The target is a nucleotidyltransferase domain-containing protein from the Bacillus cereus group, and the chain shown may be just one domain of it.

Target sequence: MNEKAQKELHTLVKQITNTNQEVVKVILFGSYAYGSPNEDSDFDLCVLVNDTVENVREIRKQIHLSVYEIMETPIDLMVYQVSKFKARASNVVTLEYKIDKEGVVLHGEQ

The site runs along the target's N-terminal helix, from Met1 just before it through Glu3, Gln6, Lys7, Leu9, His10, Val13 and Lys14. Beside these lie the target's helical Tyr32 and its strand residues Leu28, Val104 and Leu106.

The binder is a nanobody, numbered sequentially along its chain rather than by an antibody scheme.

Starting nanobody: QVQLVESGGGLVQVGGSLRLSCVVSGSLFDISSVGWYRQAPGKRREMVADISEGGSTKYAGSVKGRFTISRDNAKKTSYLQMNNVKPEDTGVYYCRLKLLSQYWGQGTQVTVSS

Predicted structure:
């Protein structure tokens, strides 16, 4: 991963985690994690939040708004409560399984 | 391009002191952790000390209290101050920069003599 992408991701993750205290983990997936990204590729981010969060759609909106002014590469956000993500990732045919096994952890414990 | 250059190695007597430097080129230094590793003849490369981008430090038990890692973000440089050196501190010392990728220097030899 080139220097520019590493700096952009570092900045994005810092902003996400500093402004959204319910975030416990951020995982990069897609072309930047395990593919061949090009100039038009988005950052694919999977964000895990505390199970106490009731409105995941509202947290997703807040995260997107928090990074809108600083993002250069467009981002694609998937947001889950931790337990919901783990339940889906236990099934080997899901996208969540691939994210869990092959994704790059940018924030939080593996 | 990220490049790391270690310097300051050499011959030092048991109980003496030596200061290693690692100068980093490129744009990642300020946001990356820096580690110092060493490899003695016939042994695996091992972590000696680590300093996060925020300044938090971690040390191997064998060097705790004797070695100090630091960083100067203005100079893009990490330092390893080695005090009260012992024969087992002999080896090649490597600097490592890590964010999402990791980068290594070529190493600097430290030889502790009696």
């Amino acid at each position: 991963m080139n220097e520019k992408a590493q700096k952009e991701l570092h900045t994005l993750v810092k902003q996400i985690t500093n402004t959204n205290q319910e975030v416990v983990k951020v995982i990069l997936f897609g072309s930047y994690a395990y593919g061949s990204p090009n100039e038009d590729s988005d950052f694919d981010l999977c964000v895990l939040v505390n199970d106490t969060v009731e409105n995941v759609r509202e947290i997703r909106k807040q995260i997107h708004l928090s990074v809108y002014e600083i993002m250069e590469t467009p981002i694609d956000l998937m947001v889950y409560q931790v337990s919901k993500f783990k339940a889906r990732a236990s099934n080997v045919v899901t996208l969540e399984y691939k994210i869990d096994k092959e994704g790059v952890v940018l924030h939080g414990e593996q | 391009q990220v490049q790391l250059v270690e310097s300051g190695g050499g011959l030092v007597q048991v109980g003496g002191s030596l200061r290693l430097s690692c100068v980093v080129s490129g744009s990642l230094f300020d946001i990356s952790s820096v580690g110092w590793y060493r490899q003695a003849p016939g042994k695996r490369r091992e972590m000696v000390a680590d300093i996060s981008e925020g300044g938090s430090t971690k040390y191997a038990g064998s060097v705790k209290g004797r070695f100090t890692i630091s960083r100067d973000n203005a100079k893009k440089t990490s330092y390893l101050q080695m005090n009260n050196v012992k024969p087992e501190d002999t080896g090649v010392y490597y600097c490592r920069l890590k964010l999402l990728s990791q980068y290594w220097g070529q190493g600097t030899q430290v030889t502790v003599s009696s």

All structures here are predictions, and every outcome is computed from the modelled interface rather than measured. Each mutant is built on, and compared with, the best design so far, which we call the reference. The first reference is the starting nanobody, which has no reliably predicted binding pose.

## Ser27→Glu

The first substitution puts an acid in place of Ser27 in CDR1, which as yet has no contacts we can assign. The mutant is inferior by the score and is dropped. Its pose is also uncertain, so contacts offer no explanation.

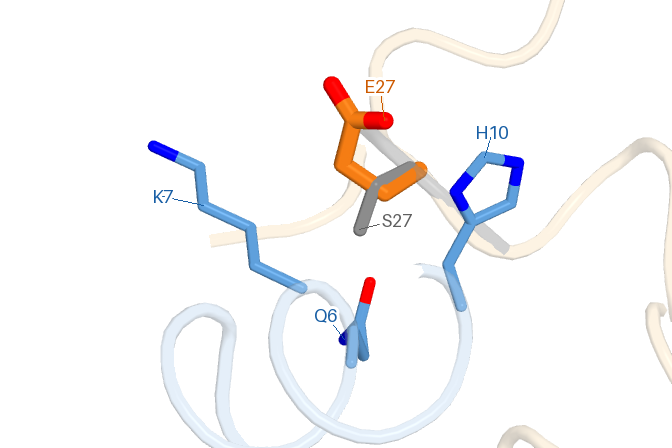
Ser27→Glu, with the old binder laid onto the new pose, the old side chain in gray, the new in orange and target Gln6, Lys7 and His10 in blue. Each close-up shows one of several predicted models, with close polar atoms joined by dashes; the text goes by what most predictions agree on, which may be fewer bonds.

## Gly54→Asp

Gly54, in CDR2, likewise has no known partner. With aspartate here the nanobody is predicted to bind better, and this becomes the reference. A pose now emerges, yet Asp54 makes no consistent contact with the target. The effect may be indirect, perhaps through restricting a flexible loop.

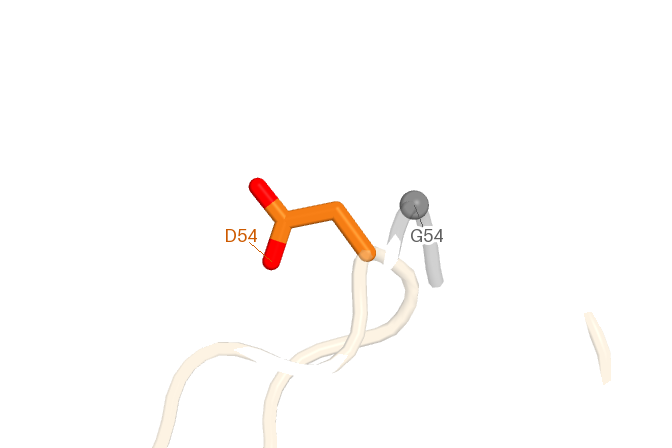
Gly54→Asp, with no target residue near enough to be drawn.

## Ser101→Val

In CDR3, Ser101 hydrogen-bonds to the backbone of target Met1 and, through its own backbone, to target Gln6. The valine mutant is superior by the score and is carried forward. Val101 gives up the Met1 bond but keeps the backbone bond and packs against Gln6, while binder Leu99 gains contact with target His10. The added packing seems to be worth more than the lost hydrogen bond.

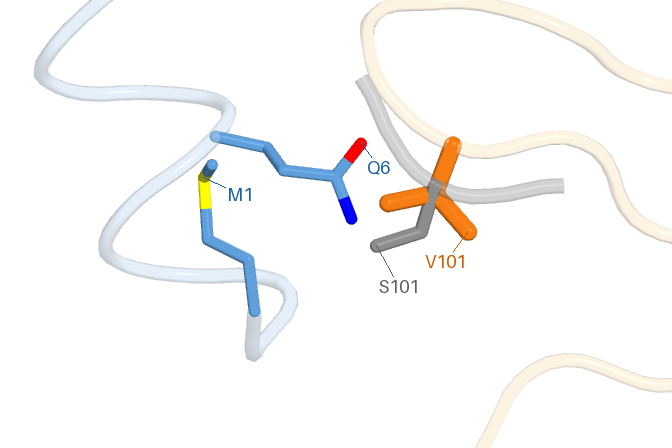
Ser101→Val beside target Met1 and Gln6.

## Ser27→Thr and Leu99→Tyr

Ser27 now hydrogen-bonds to target Glu3 through both side chain and backbone, and Leu99 in CDR3 rests on target Gln6 and His10. Substituting both gives a mutant predicted to bind far better, our new reference.

Thr27 keeps both bonds and adds a backbone bond to target Lys7, although binder Leu28 loses its contact with that lysine. Tyr99 covers the same two residues as the leucine. Threonine may stiffen CDR1, and the ring may offer the helix a broader surface, but we cannot apportion the gain.

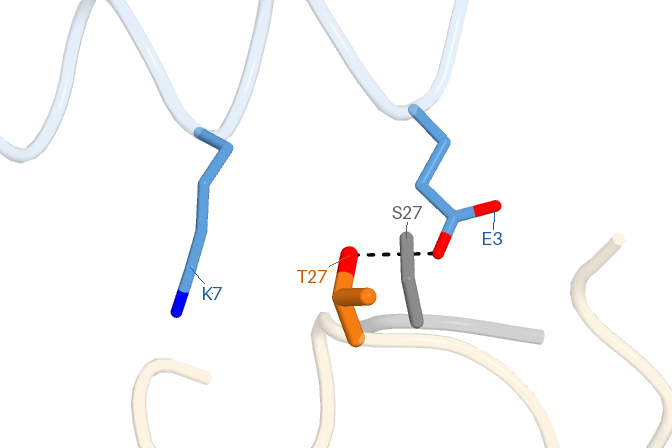
Ser27→Thr beside target Glu3 and Lys7.

## Leu28→Ala and Val101→Ile

The binder's Leu28, in CDR1, lies against target Glu3 and Gln6, and Val101 also packs on Gln6. Shrinking the first and enlarging the second is far inferior by the score, so both are discarded. The pose is no longer reliable. Lost CDR1 packing or crowding in CDR3 could be responsible.

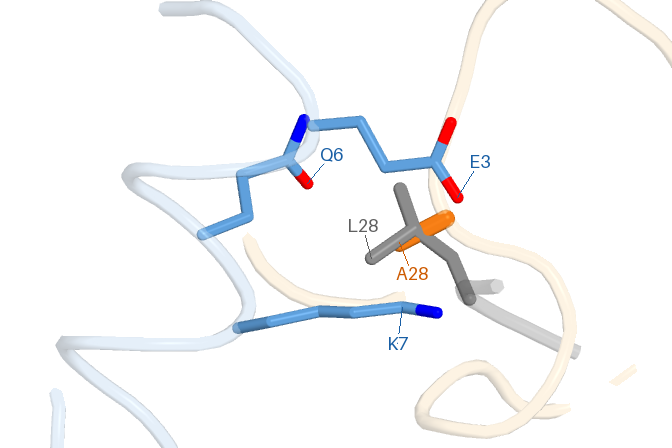
Binder Leu28→Ala near target Glu3, Gln6 and Lys7.

## Leu100→Phe

Leu100 in CDR3 sits among target Met1, Gln6, Leu9 and Leu106, with its backbone bonded to Gln6. Phenylalanine is predicted to bind much worse, and leucine stays. The ring touches the same four residues, but the backbone bond disappears, and binder Tyr99 leaves Gln6 and hydrogen-bonds to target His10. The ring is probably too bulky to let the loop sit close against the helix.

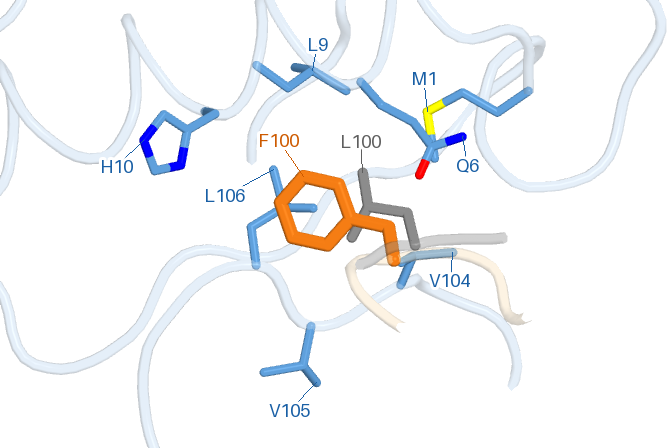
Leu100→Phe among target Met1, Gln6, Leu9, His10, Val104 and Leu106.

## Val101→His and Tyr103→Thr

Both of these CDR3 residues engage target Gln6, Val101 by packing and a backbone bond, Tyr103 by a hydrogen bond. By the score the double mutant is far inferior, and the reference stands. No dependable pose remains. Threonine is probably too short to replace the tyrosine's bond, though the histidine may also contribute.

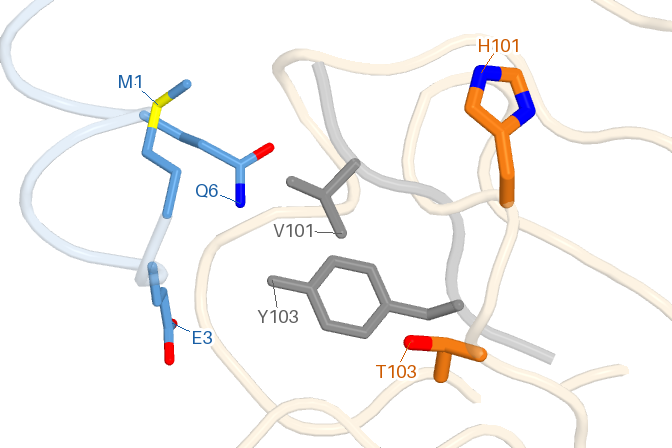
Val101→His and Tyr103→Thr, laid onto the earlier design's pose, near target Met1, Glu3 and Gln6.

## Leu100→Val and Gln102→Glu

Here the leucine that contacts target Met1, Gln6, Leu9 and Leu106 is shortened, and Gln102, a CDR3 residue with no stable contact, becomes an acid. This mutant is predicted to bind better and takes over as the reference.

Val100 keeps Met1, Gln6 and the backbone bond, exchanging Leu9 and Leu106 for the target's Leu28. Glu102 has no steady partner either. Elsewhere, binder Thr27 and Leu28 now pack on target Lys7, Thr27 loses its backbone bond to it, and binder Glu53 hydrogen-bonds to target His10. A smaller residue at 100 may let the whole nanobody settle, but an effect of the new charge cannot be excluded.

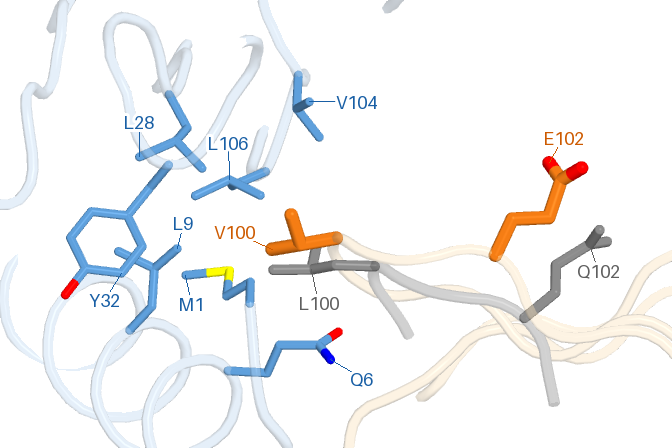
Leu100→Val and Gln102→Glu, with target Met1, Gln6, Leu9, Leu28, Tyr32, Val104 and Leu106.

## Ile31→Val and Val101→Tyr

Ile31 in CDR1 spans target Lys7 and His10, while Val101 holds target Gln6. The pair of substitutions is inferior by the score and is not kept.

Val31 reaches only His10. Tyr101 packs on target Met1 and Gln6 and hydrogen-bonds to the target backbone at Met1 and Tyr32, and binder Asp30 gains a salt bridge to Lys7. However, the backbone bond from 101 to Gln6 goes, as does binder Tyr99's packing on target Gln6 and Leu9. The new polar contacts apparently do not repay a looser hold on the helix.

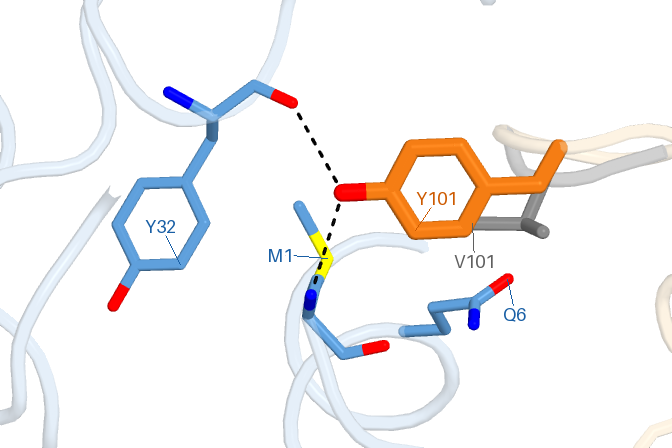
Val101→Tyr beside target Met1, Gln6 and Tyr32.

## Ile31→Pro and Tyr99→Leu

Ile31 covers target Lys7 and His10, and Tyr99 in this reference stretches across target Gln6, Leu9, His10 and Leu106. With both replaced, predicted binding is far worse, and the reference is unchanged. The nanobody has no convincing pose. Proline could distort CDR1 and leucine offers less surface than tyrosine, so either may be at fault.

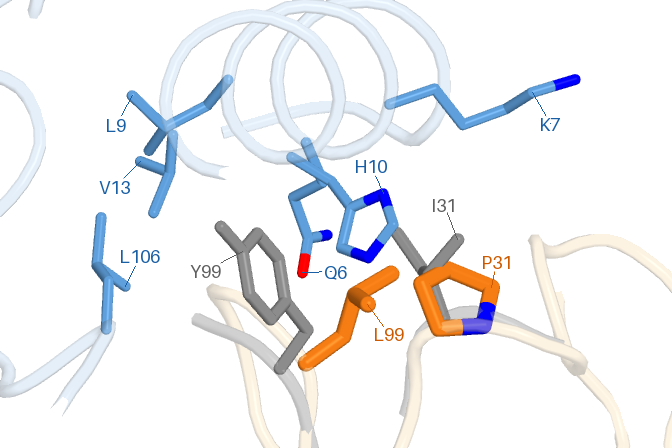
Ile31→Pro and Tyr99→Leu, laid onto the earlier design's pose, near target Gln6, Lys7, Leu9, His10, Val13 and Leu106.

## Val100→Ala

This substitution trims the side chain touching target Met1, Gln6 and Leu28. The score is essentially unchanged, and valine is retained. Ala100 loses the target's Leu28 but keeps the other two and the backbone bond to Gln6. Binder Tyr99 adds a bond to the backbone of target His10, and binder Val101 reaches Met1. Backbone placement seems to matter more here than filling space.

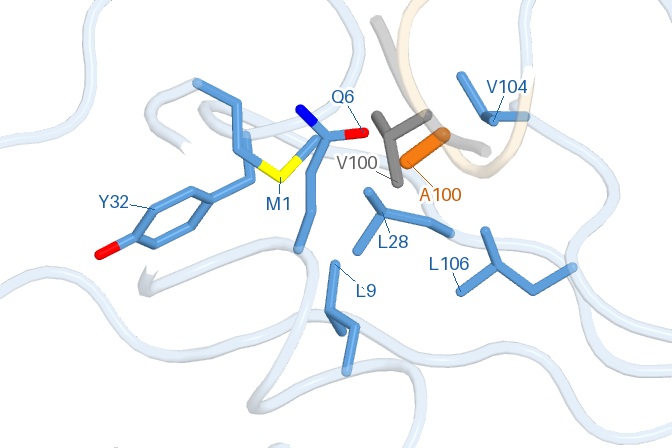
Val100→Ala among target Met1, Gln6, Leu9, Leu28, Tyr32, Val104 and Leu106.

## Leu28→Gln and Val100→Trp

The binder's Leu28 packs on target Glu3, Gln6 and Lys7, and Val100 on target Met1, Gln6 and Leu28. This mutant is far inferior by the score and is set aside. Its pose cannot be trusted. Tryptophan plausibly overfills a space that suited phenylalanine poorly, but the polar residue at binder position 28 is also suspect.

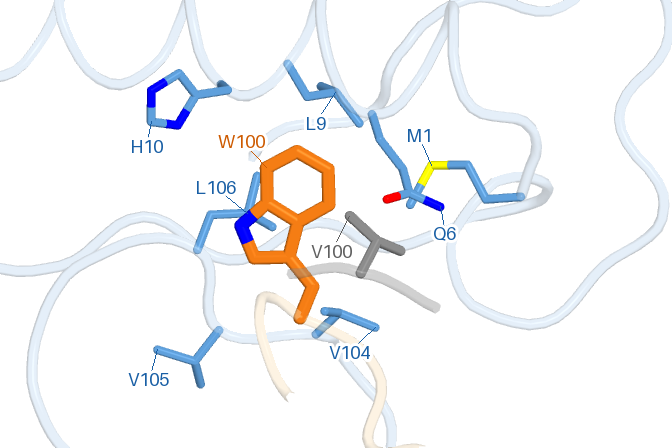
Val100→Trp among target Met1, Gln6, Leu9, His10, Val104 and Leu106.

## Tyr99→Trp and Val101→Gly

We enlarge the ring lying over target Gln6, Leu9, His10 and Leu106, and remove a side chain that packs on Gln6. The result is predicted to bind worse, so neither substitution stays.

Trp99 touches the same four residues, and Gly101 keeps only its backbone bond. Binder Val100 loses both its bond to Gln6 and its contact with target Leu28. CDR1 makes new contacts, including a salt bridge from Asp30 to target Lys7, but these seem not to offset a displaced or more flexible CDR3.

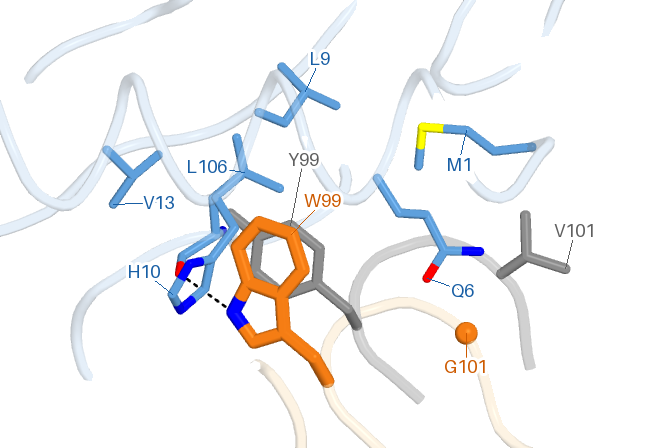
Tyr99→Trp and Val101→Gly, with target Met1, Gln6, Leu9, His10, Val13 and Leu106.

## Ile31→Tyr

An aromatic ring replaces the isoleucine resting on target Lys7 and His10. The mutant is inferior by the score, and Ile31 remains. Tyr31 has the same partners, but binder Val100 no longer reaches the target's Leu28. The extra bulk may shift the nanobody on the helix.

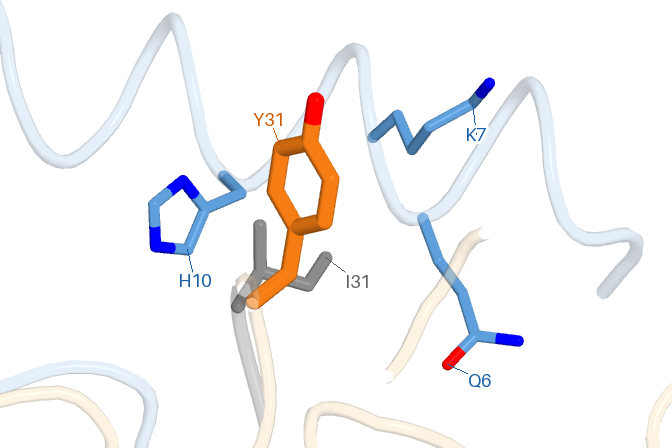
Ile31→Tyr beside target Gln6, Lys7 and His10.

## Ile31→Glu

The same contact with target Lys7 and His10 is now given to an acid. Predicted binding is much worse, with no reliable pose, and the substitution is rejected. Although glutamate could in principle pair with lysine, this position seems to need a compact nonpolar surface, and burying a carboxylate is costly.

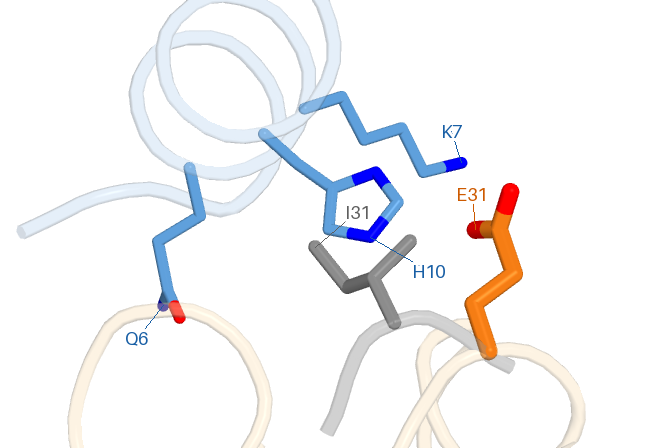
Ile31→Glu beside target Gln6, Lys7 and His10.

## Gly26→Glu

Gly26 in CDR1 only grazes target Glu3. Glutamate here is inferior by the score, so glycine is kept. Glu26 packs against Glu3, bringing two negative charges together. Binder Thr27 loses its backbone bond to Glu3 and exchanges packing on target Lys7 for a hydrogen bond. Repulsion is the likely cause, perhaps along with the loss of glycine's backbone freedom.

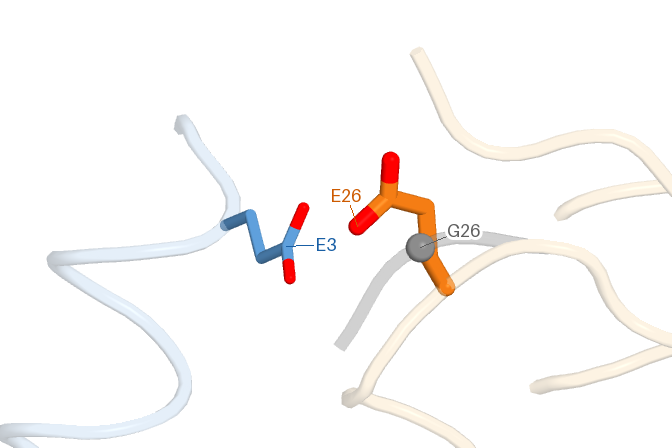
Gly26→Glu beside target Glu3.

## Tyr99→Leu and Val100→Leu

Both positions return to their starting leucines, replacing Tyr99 on target Gln6, Leu9, His10 and Leu106, and Val100 on target Met1, Gln6 and Leu28. The mutant is predicted to bind far worse and is not adopted.

Leu99 reaches only Gln6 and His10, while Leu100 takes over Leu9 and Leu106. Binder Glu53 loses its bond and packing with His10. The arrangement of a large ring followed by a small residue appears to seat the nanobody better than two leucines do.

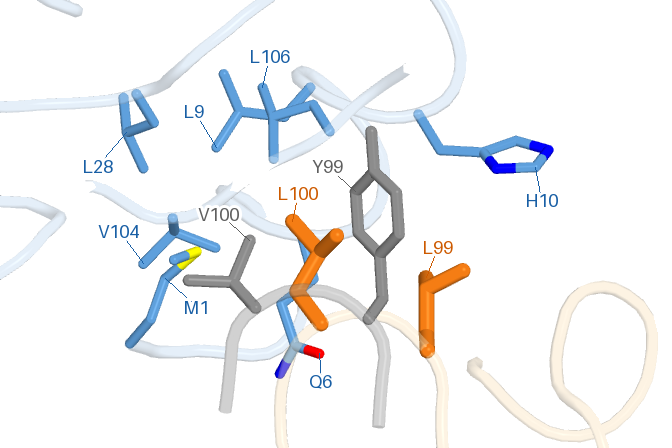
Tyr99→Leu and Val100→Leu, with target Met1, Gln6, Leu9, His10, Leu28, Val104 and Leu106.

## Leu28→Asn and Val101→Gln

Amides replace two nonpolar binder residues, Leu28 against target Glu3, Gln6 and Lys7, and Val101 against Gln6. By the score this is far inferior, and the reference holds. The pose becomes uncertain. These target residues are polar, but their carbon stems probably favor hydrophobic cover; we cannot say which substitution costs more.

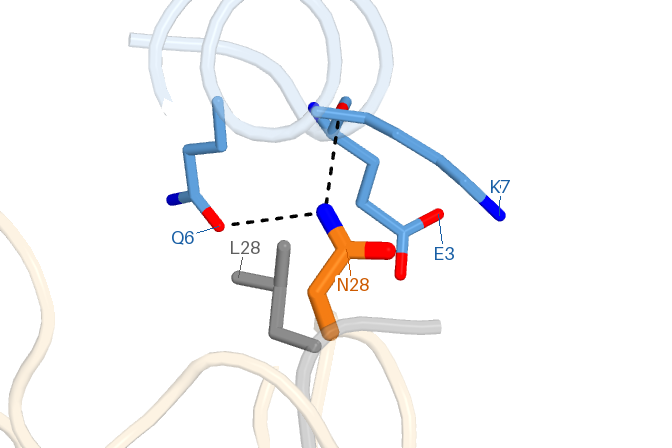
Binder Leu28→Asn near target Glu3, Gln6 and Lys7.

## Ile31→Glu and Tyr103→Trp

Ile31 packs on target Lys7 and His10, and Tyr103 hydrogen-bonds to target Gln6. The double mutant is predicted to bind far worse, lacks a credible pose and is discarded. Glu31 did as much alone, so we learn only that Trp103 does not rescue it.

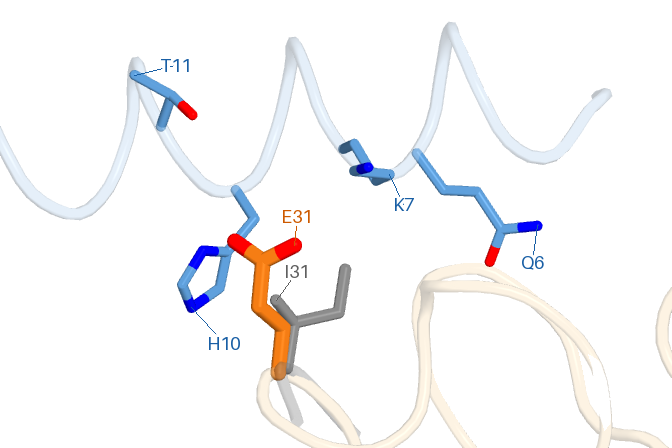
Ile31→Glu, laid onto the earlier design's pose, near target Gln6, Lys7, His10 and Thr11.

## The best design

The best design is the Leu100→Val, Gln102→Glu mutant, which also carries Ser27→Thr, Gly54→Asp, Leu99→Tyr and Ser101→Val. It is far superior to the start by the score, and its interface is predicted with confidence.

Final nanobody: QVQLVESGGGLVQVGGSLRLSCVVSGTLFDISSVGWYRQAPGKRREMVADISEDGSTKYAGSVKGRFTISRDNAKKTSYLQMNNVKPEDTGVYYCRLKYVVEYWGQGTQVTVSS

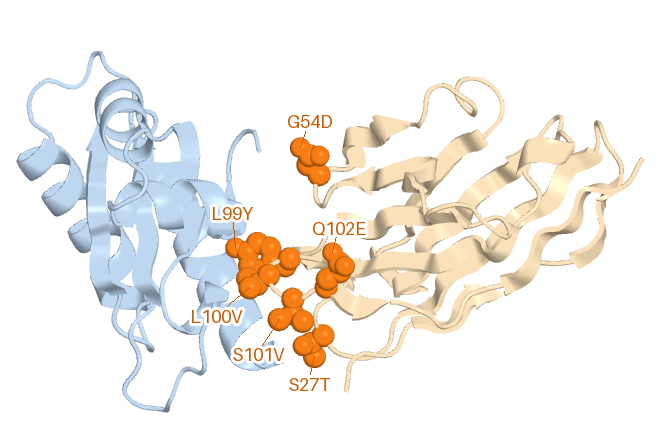
The final complex, with the target in pale blue, the binder in pale orange and the side chains that differ from the start as orange spheres.

## What this target wants

The predictions favor a binder that closely surrounds target Gln6. In CDR3, this means backbone hydrogen bonds from positions 100 and 101, a small side chain such as valine or alanine at 100, valine at 101, and a hydrogen bond from Tyr103. Tyrosine at 99 extends the cover to target Leu9, His10 and Leu106.

In CDR1, the favored residues are a small hydroxyl at 27 to bond with target Glu3, and aliphatic side chains at 28 and 31 to lie along the helix from Glu3 to His10. The binder's framework Gln1 and Val2 also contact Glu3, while its Glu53 in CDR2 engages His10 and forms a salt bridge with target Lys14. Binder Asp54 is favored too, for reasons the contacts do not reveal.

The predictions argue against an aromatic ring at 100, a ring or an acid at 31, and an acid at 26, next to target Glu3. Replacing binder Leu28, Tyr99, Val101 or Tyr103 also fares badly, though always alongside a second substitution. Extra polar contacts do not appear to make up for loosening CDR3's hold on target Gln6.